User: The target is an Lrp/AsnC family transcriptional regulator from an unclassified Novosphingobium.

Target sequence: MARHKRLEKLGVITGYRTEIALALIRPSIRVMIEMRLARHSTDDFRHLEMLLREDNRVLEAAEISGKMDYYASLCLRDMNELRDFIDNLTGKAPVIEAVNSFVVLHMAKSPIVPPLE

Starting nanobody, numbered sequentially along the chain: QVQLVESGGGLVQSGDSLRLSCTASGRTSSILAMGWYRQAPGKRRELVADILLDGRTYYADSVKGRFTISRDNTKDTVYLQMNSLKPEDTAVYYCNAFTRYNSKSYWGKGTQVTVSS

Predicted complex (target, then binder):
């Protein structure tokens, strides 16, 4: 108890989470998307980031190097929800000029806390 | 560019079975999922069934246990086997393909299914 509180105060422990085997509870798909923006203004990136941060179906999002500008990892019910997600996101952020989707066929390793060492 | 051609619709009696087919052509290697939607007069288009690239399937609650989606792996063809048809299944049935690139849906022209009581 006391050691965990000290690490939280220092910002080393940023939170706790319970891992749930979601597939045992309900059908779901994991989808990765990559996005290219037509413009690279600070306001356009901030707007996109806000939209992604506020959507609980987005598990992870990051600006990336390469041909595309942004990446997000999603957990959705089915392909119909993916179609709706893309339509809604591109409607709210028209700066997005291209979106590619990658459905996870097999999860070889689940996300873990990075090693402290 | 993906083109979709449906077949197999028609007029049947309540309790009958019907099998729809949809064949995809063009740049089919980018297809992540194929499926069936339906639209009854005065209603929104709704998902009926999807089949993903890896074979996972998803069904609307209203059709579970009665409808089965399947795929011919030697062709880009999906089937919807519709058993125990009811008058409320009357609709235009549309084939859909969802692609990786630009996260885009392609739609067939639809095939009418009419179930008389």
């Amino acid at each position: 108890m006391a050691r965990h509180k000290r690490l939280e105060k220092l910002g080393v422990i940023t939170g706790y989470r319970t891992e749930i085997a979601l597939a045992l509870i309900r059908p779901s798909i994991r989808v990765m998307i990559e996005m290219r923006l037509a413009r690279h203004s600070t306001d356009d990136f901030r707007h996109l980031e806000m939209l992604l941060r506020e959507d609980n179906r987005v598990l992870e999002a990051a600006e990336i190097s390469g041909k595309m500008d942004y990446y997000a990892s999603l957990c959705l019910r089915d392909m119909n929800e993916l179609r709706d997600f893309i339509d809604n996101l591109t409607g709210k952020a028209p700066v997005i000029e291209a979106v590619n989707s990658f459905v996870v066929l097999h999860m070889a390793k689940s996300p873990i806390v990075p090693p402290l060492e | 560019q993906v083109q979709l051609v449906e077949s197999g619709g028609g007029l049947v009696q309540s309790g009958d079975s019907l099998r729809l087919s949809c064949t995809a052509s063009g740049r089919t290697s980018s297809i992540l999922a194929m499926g069936w939607y339906r639209q009854a007069p005065g209603k929104r288009r709704e998902l009926v069934a999807d089949i993903l690239l890896d074979g996972r399937t998803y069904y609307a609650d209203s059709v579970k246990g009665r409808f089965t989606i399947s795929r011919d792996n030697t062709k880009d063809t999906v089937y919807l086997q519709m058993n125990s048809l009811k008058p409320e299944d009357t609709a235009v049935y549309y084939c859909n393909a969802f692609t990786r690139y630009n996260s885009k849906s392609y739609w067939g022209k639809g095939t009418q299914v009419t179930v008389s009581s």

Model: All structures and effects described here are computed predictions, plausible but not verified by measurement.

User: The first trial is Phe98Val in the binder's CDR3, where the ring rests against target Met79, Leu82 and Arg83. Tell me whether it affects predicted binding.

Model: It seems to: binding weakens greatly in the model, so the starting design remains the reference. The variant cannot be placed reliably on the target. Valine is probably too short to cover the helical surface that the ring occupies.

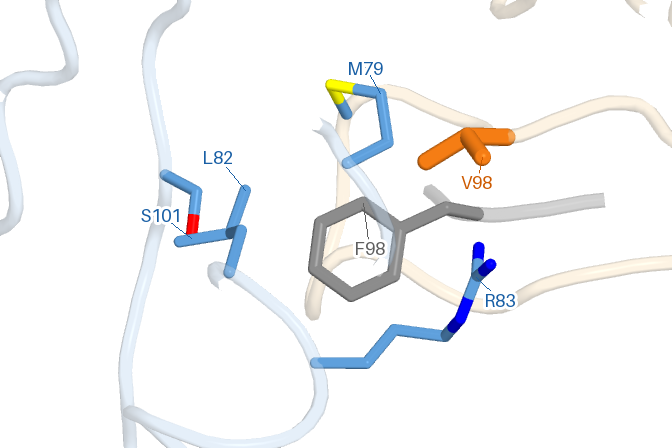
Phe98Val beside target Met79, Leu82, Arg83 and Ser101, with the old side chain gray, the new one orange and target residues blue. Dashes in these pictures mark polar contacts in a single prediction; the text goes by what most predictions agree on, which may be fewer bonds.

User: Binder Tyr101 only grazes target Val99 and Asn100, while binder Ser105 hydrogen-bonds to target Arg83. Do Tyr101Met and Ser105Gln together bring about stronger predicted binding than the reference's?

Model: Yes, much stronger binding is predicted, and this variant becomes the reference. Met101 stays at the fringe, while Gln105 lies against target Arg83 and hydrogen-bonds to Asp87. Elsewhere, binder Asn96 and Phe98 gain packing against target Arg83 and Ser101 respectively, and binder Tyr58 loses target Pro27 and Ile29. Glutamine's longer reach may help, but the trial does not separate the two substitutions.

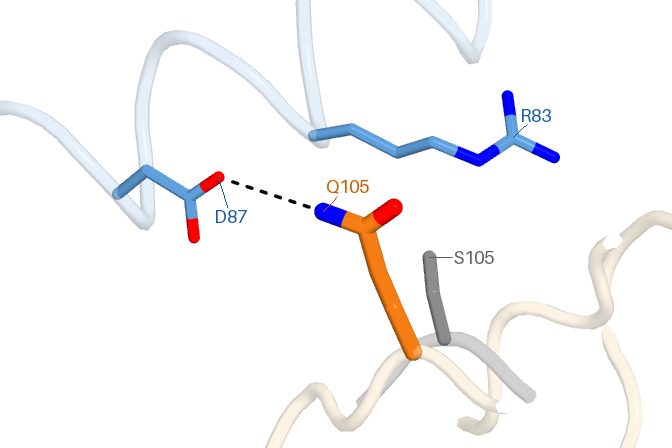
Ser105Gln with target Arg83 and Asp87.

User: Binder Ser103 nestles against target Ile86 and Val99, hydrogen-bonding to the backbones of Val99 and Ser101 and to Ser101's side chain. Tell me what Ser103Glu does to predicted affinity.

Model: It lowers it sharply in the model, and the reference stands. No dependable binding arrangement emerges. A site that suits a small hydroxyl probably has neither room nor a compensating charge for glutamate.

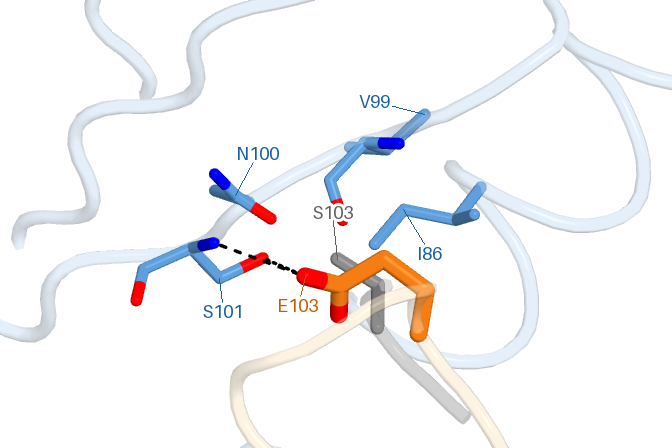
Ser103Glu among target Ile86, Val99, Asn100 and Ser101.

User: Leu53, in the binder's CDR2, has no consistent target contact in this reference. Would Leu53Trp be a step backward?

Model: Yes, predicted binding worsens, so leucine stays. Tryptophan does reach target Leu105, so the contacts alone do not explain the loss.

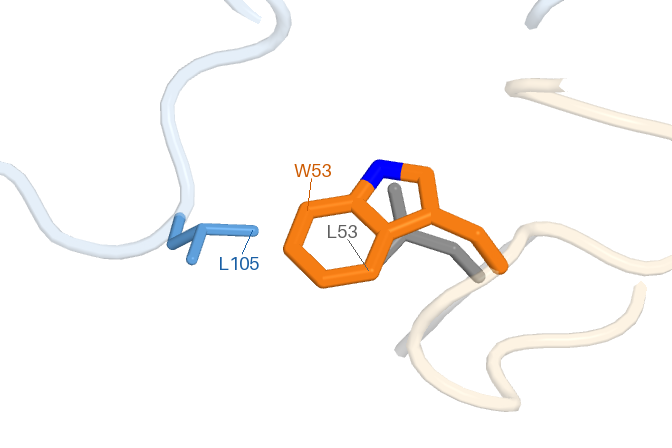
Leu53Trp next to target Leu105.

User: Binder Tyr58 touches target Asp78, and binder Phe98 covers target Met79, Leu82, Arg83 and Ser101. What do Tyr58His and Phe98Tyr do to the modelled strength of the complex?

Model: They are predicted to weaken it severely, and neither is kept. The model finds no convincing placement. An added hydroxyl at 98 may fit poorly among nonpolar neighbours, or the smaller histidine may pack less well; either could be responsible.

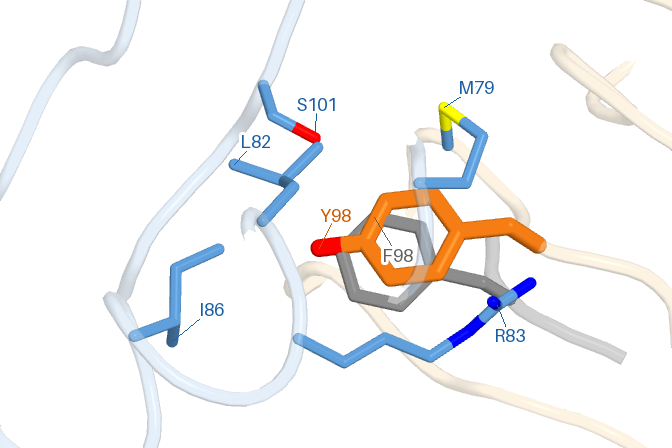
Phe98Tyr with target Met79, Leu82, Arg83, Ile86 and Ser101.

User: Binder Asn96 touches and hydrogen-bonds to target Arg83, while the backbone of binder Asn102 bonds to target Val99 and Asn100. Would a variant with Asn96Asp and Asn102Tyr be expected to bind weaker than the reference, or stronger?

Model: Much weaker, by prediction, so the reference holds. Aspartate might seem a natural partner for arginine, but the modelled complex is too uncertain to show new contacts or reveal which substitution does the harm.

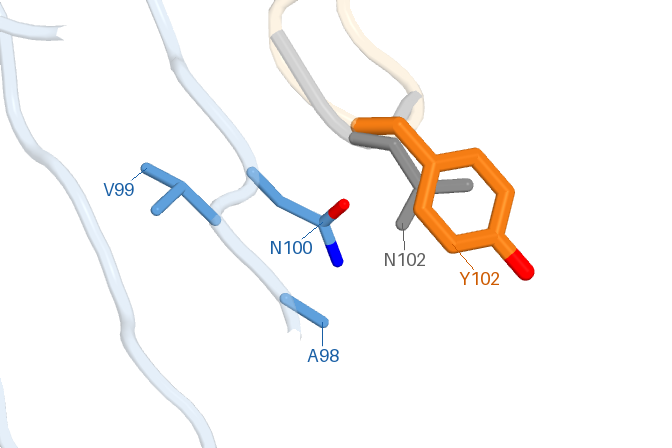
Asn102Tyr beside target Ala98, Val99 and Asn100.

User: Binder Arg100 leans on target Phe102 and shares a backbone hydrogen bond with Ser101. Tell me whether Arg100Gly affects predicted binding.

Model: It seems to: modelled binding improves, and Gly100 joins the reference. The backbone bond survives, although the Phe102 contact goes. Glycine's flexibility may let the loop settle against the target strand with less strain, which the contacts alone cannot establish.

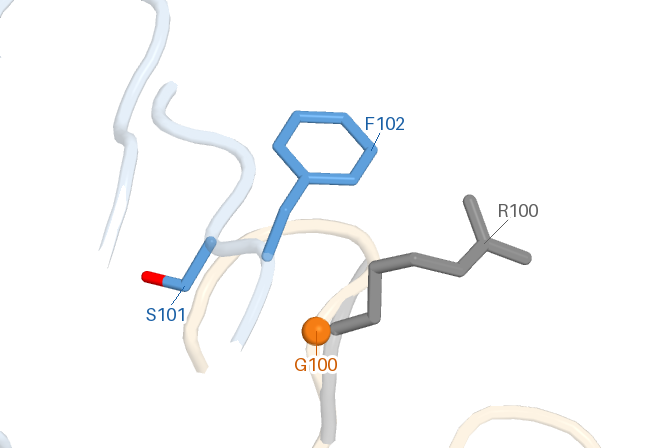
Arg100Gly with target Ser101 and Phe102.

User: Binder Phe98 still meets target Met79, Leu82, Arg83 and Ser101. Does Phe98Met bring about stronger predicted binding?

Model: No, binding is predicted to weaken, and phenylalanine stays. Methionine keeps target Leu82 and Arg83 but loses Met79 and Ser101. Being hydrophobic appears insufficient here: a broad, rigid ring probably spans the patch better than a slender chain.

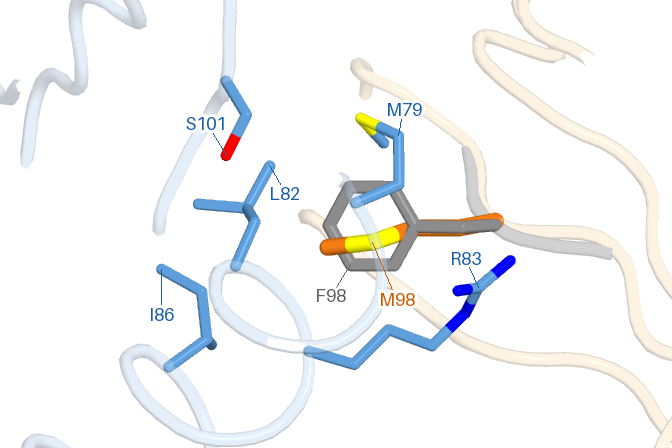
Phe98Met among target Met79, Leu82, Arg83, Ile86 and Ser101.

User: Binder Asp54 touches target Leu105, and binder Ser103 sits against target Ile86 while bonding to Val99 and Ser101. Tell me what Asp54Phe plus Ser103Ala does to computed affinity.

Model: Computed affinity falls steeply, so the pair is dropped. Phe54 still meets Leu105. Ala103 retains the packing and the backbone-to-backbone bond but loses the hydroxyl's hydrogen bonds. Binder Met101 gains contact with target Asn100 and Phe102, while binder Leu32, Tyr37 and Leu53 lose packing against target Ser101, Arg83 and Leu105 respectively. The missing hydroxyl is a plausible cause, though Phe54 may contribute.

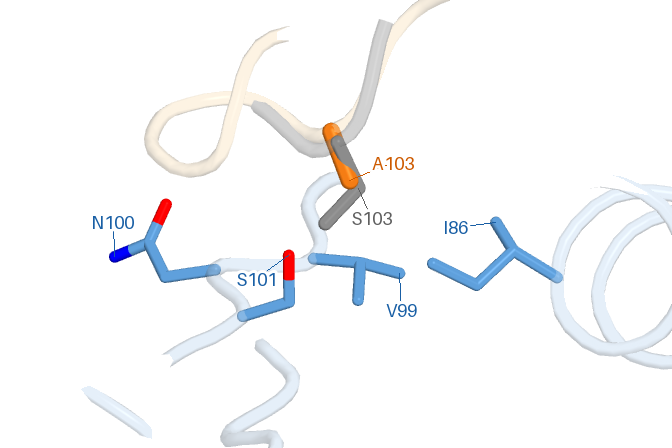
Ser103Ala with target Ile86, Val99, Asn100 and Ser101.

User: Binder Arg56 only skims target Ser28, Ile29, Val103 and Val104, while binder Ser103 has its bonds to target Val99 and Ser101. Would Arg56Leu with Ser103Leu be a step backward?

Model: Yes, predicted binding worsens drastically, and the reference is unchanged. There is no trustworthy bound structure. Leucine at 103 cannot replace the hydroxyl's bonds and may crowd the site, although the effect of losing Arg56 is not isolated.

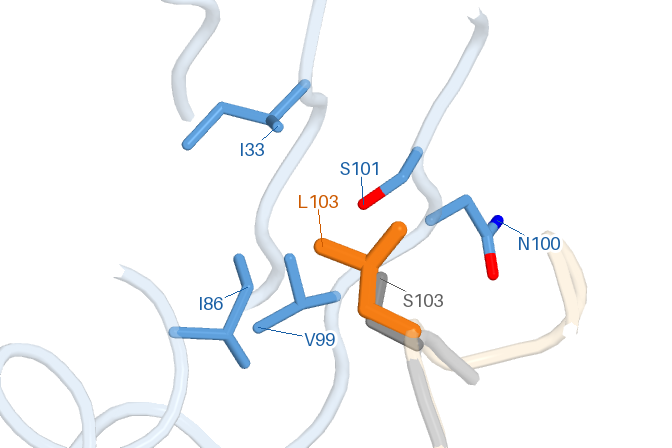
Ser103Leu laid onto the reference's pose, with target Ile33, Ile86, Val99, Asn100 and Ser101.

User: Binder Gln105 lies along target Arg83 and hydrogen-bonds to Asp87. What does Gln105Asn do to the predicted strength of the complex?

Model: It weakens it in the model, so glutamine stays. Asparagine touches and hydrogen-bonds to Arg83 but no longer bonds to Asp87. The same amide on a chain one carbon shorter probably cannot span both target residues.

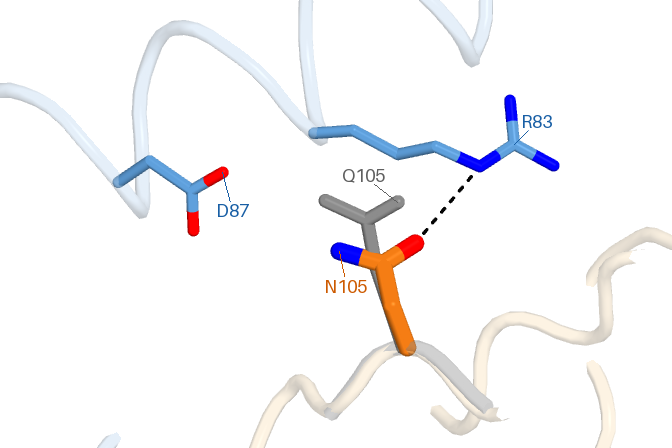
Gln105Asn beside target Arg83 and Asp87.

User: Starting from those same contacts with target Arg83 and Asp87, would the Gln105Glu variant be expected to bind weaker or stronger?

Model: Far weaker, the model suggests, and it is set aside. Glutamate rests against Arg83 and forms a salt bridge with it, but the Asp87 bond disappears. Unlike glutamine, its charged side chain cannot donate a hydrogen bond, and it probably repels the aspartate.

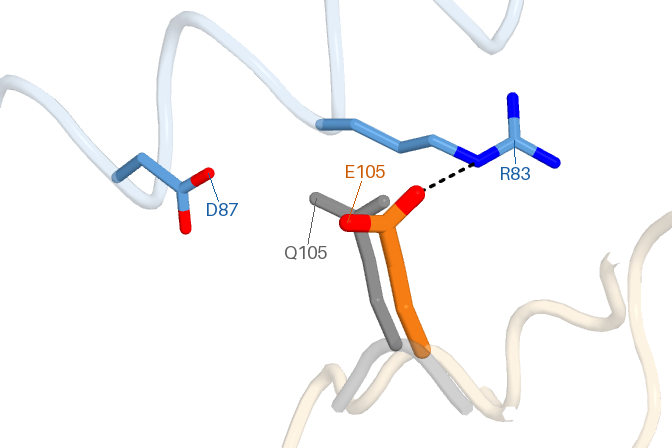
Gln105Glu with target Arg83 and Asp87.

User: Back to binder Ser103, tucked against target Ile86 and bonded to Val99 and Ser101. Tell me whether Ser103Arg affects predicted binding.

Model: It seems to: computed binding weakens greatly, and serine stays. The variant has no well-defined position on the target. Since glutamate also fares badly, bulk and lost hydrogen bonds are likelier causes than the sign of the charge.

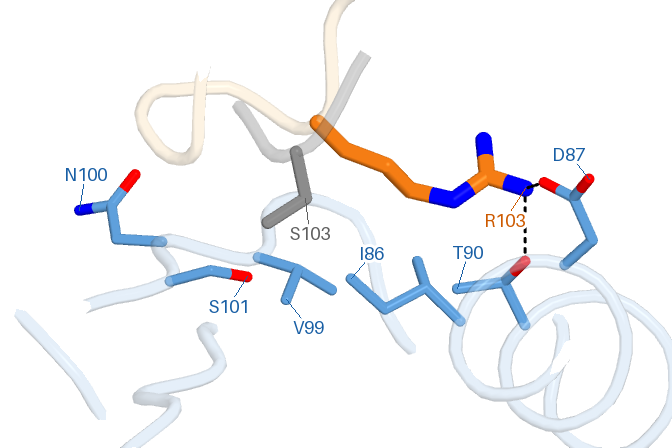
Ser103Arg among target Ile86, Asp87, Thr90, Val99, Asn100 and Ser101.

User: Leu52, in the binder's CDR2, presses against target Met79. Does Leu52Ile bring about stronger predicted binding?

Model: No; predicted binding roughly matches the reference, which keeps leucine. Isoleucine also touches Met79, suggesting that this hydrophobic contact tolerates either branching pattern.

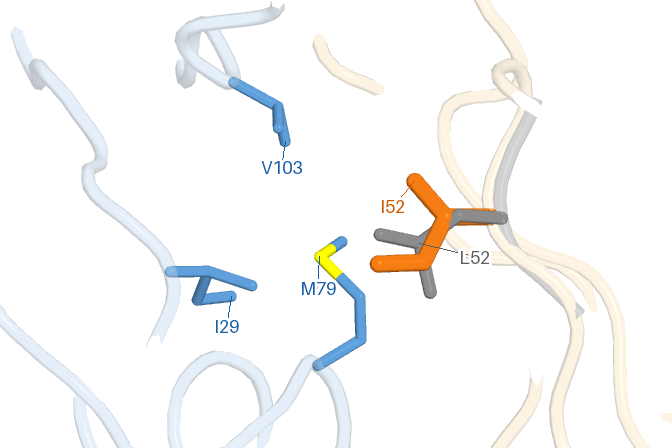
Leu52Ile with target Ile29, Met79 and Val103.

User: Binder Gly100 bonds to the backbone of target Ser101, and binder Gln105 engages target Arg83 and Asp87. Tell me what Gly100Ser with Gln105Val does to predicted affinity.

Model: The pair is predicted to lower it and is not carried forward. Ser100 keeps the backbone bond and adds a side-chain bond to the backbone of target Ser101. Val105 touches Arg83 but cannot bond to Asp87. That loss may outweigh the new bond, or replacing glycine may carry its own cost.

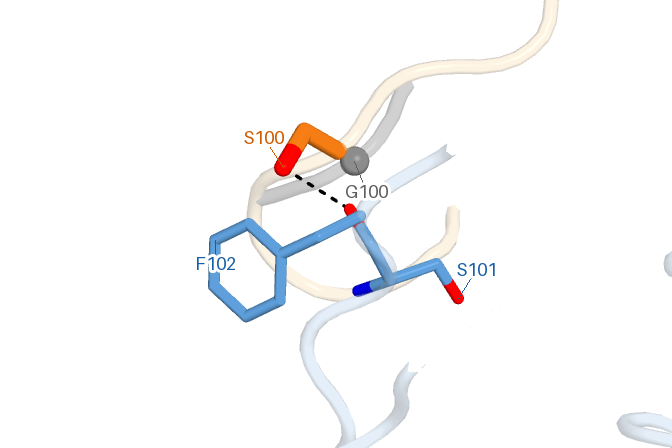
Gly100Ser beside target Ser101 and Phe102.

User: Binder Asn102 uses its backbone to bond with target Val99 and Asn100. Would Asn102Arg be a step backward?

Model: No, the prediction is more like standing still, and the reference keeps asparagine. Arginine preserves those bonds while bringing its positive charge near target Arg36. Reliance on the backbone probably explains why this swap is tolerated.

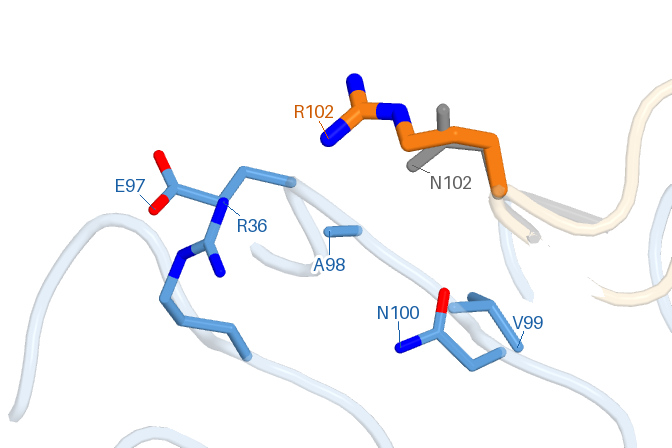
Asn102Arg with target Arg36, Glu97, Ala98, Val99 and Asn100.

User: Leu32, in the binder's CDR1, contacts target Met79, Ser101 and Val103, and binder Gly100 pairs with the backbone of target Ser101. What do Leu32Ser and Gly100Pro do to the modelled strength of the complex?

Model: They are predicted to weaken it greatly, so both are discarded. No reliable complex emerges. Serine offers less nonpolar surface, while proline restricts the backbone and lacks an amide hydrogen to donate. Either could disrupt the interface.

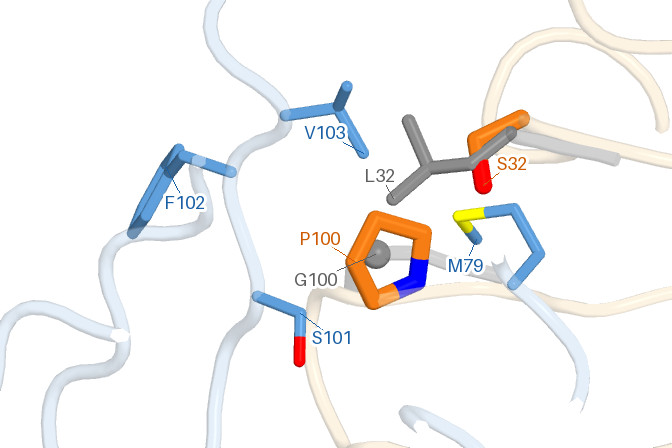
Gly100Pro and Leu32Ser laid onto the reference's pose, with target Met79, Ser101, Phe102 and Val103.

User: Binder Gly100 has that backbone bond, and binder Met101 just brushes target Val99 and Asn100. Would Gly100Asn with Met101Asn be expected to bind weaker or stronger?

Model: Weaker, most likely, according to the model, and the reference stands. The backbone bond persists and binder position 101 remains peripheral, so the contacts offer no explanation. Losing glycine's flexibility is one possibility, but the substitutions are not separated.

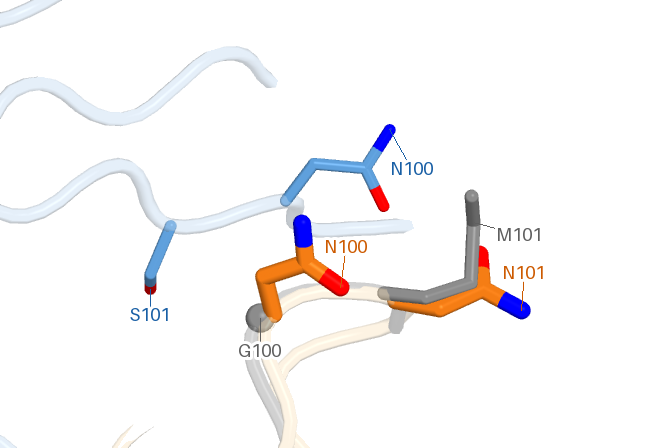
Gly100Asn and Met101Asn beside target Asn100 and Ser101.

User: In the current reference, binder Leu53 touches target Leu105. Tell me whether Leu53Phe affects predicted binding.

Model: It doesn't appear to in the model, so leucine stays. Phenylalanine touches target Val103 as well as Leu105. As with tryptophan earlier, extra contact from an aromatic ring here seems to bring no advantage.

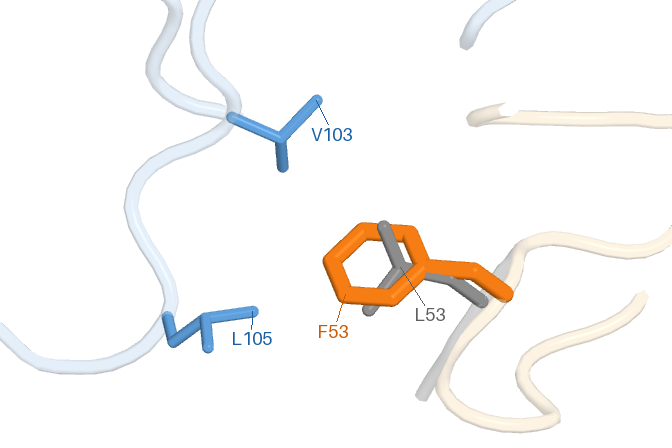
Leu53Phe with target Val103 and Leu105.

User: Which design comes out best overall?

Model: The one carrying Arg100Gly, Tyr101Met and Ser105Gln. It is predicted to bind far better than the starting nanobody, and its interface is modelled with confidence.

Final sequence: QVQLVESGGGLVQSGDSLRLSCTASGRTSSILAMGWYRQAPGKRRELVADILLDGRTYYADSVKGRFTISRDNTKDTVYLQMNSLKPEDTAVYYCNAFTGMNSKQYWGKGTQVTVSS

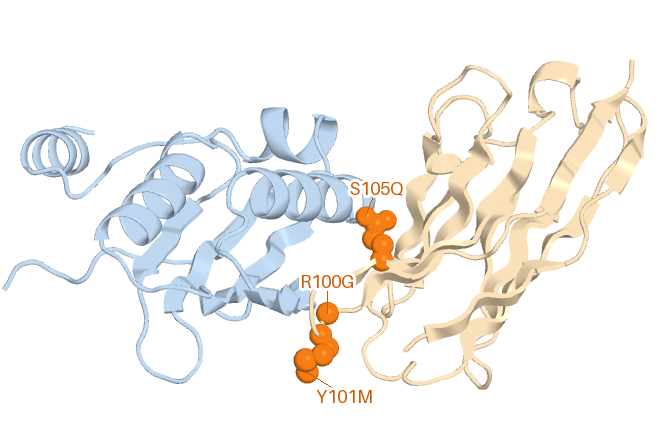
The whole final complex, with the target pale blue, the binder pale orange and side chains that differ from the start as orange spheres.

User: What does this target want from a binder?

Model: The predictions favor a binder that engages both the target helix from Met79 to Asp87 and the strand around Val99 to Ser101.

On the helix, they favor phenylalanine at binder position 98 over valine or methionine. Binder Leu32, Ala33 and Leu52 add nonpolar cover for target Met79, with isoleucine serving about equally at 52. Polar groups surround target Arg83: binder Asp50 forms a salt bridge, and Tyr37 and Asn96 supply hydrogen bonds. Binder position 105 does best with glutamine, a neutral donor long enough to reach target Asp87.

Along the strand, the predictions favor backbone pairing through binder positions 100, 102 and 103. Glycine is preferred to arginine at 100, either asparagine or arginine suits 102, and 103 calls for serine's small hydroxyl.

They argue against large or charged residues at binder position 103, a shorter or acidic side chain at 105, and tryptophan at 53. An added contact or salt bridge does not by itself mean better predicted binding, especially when it costs an existing hydrogen bond.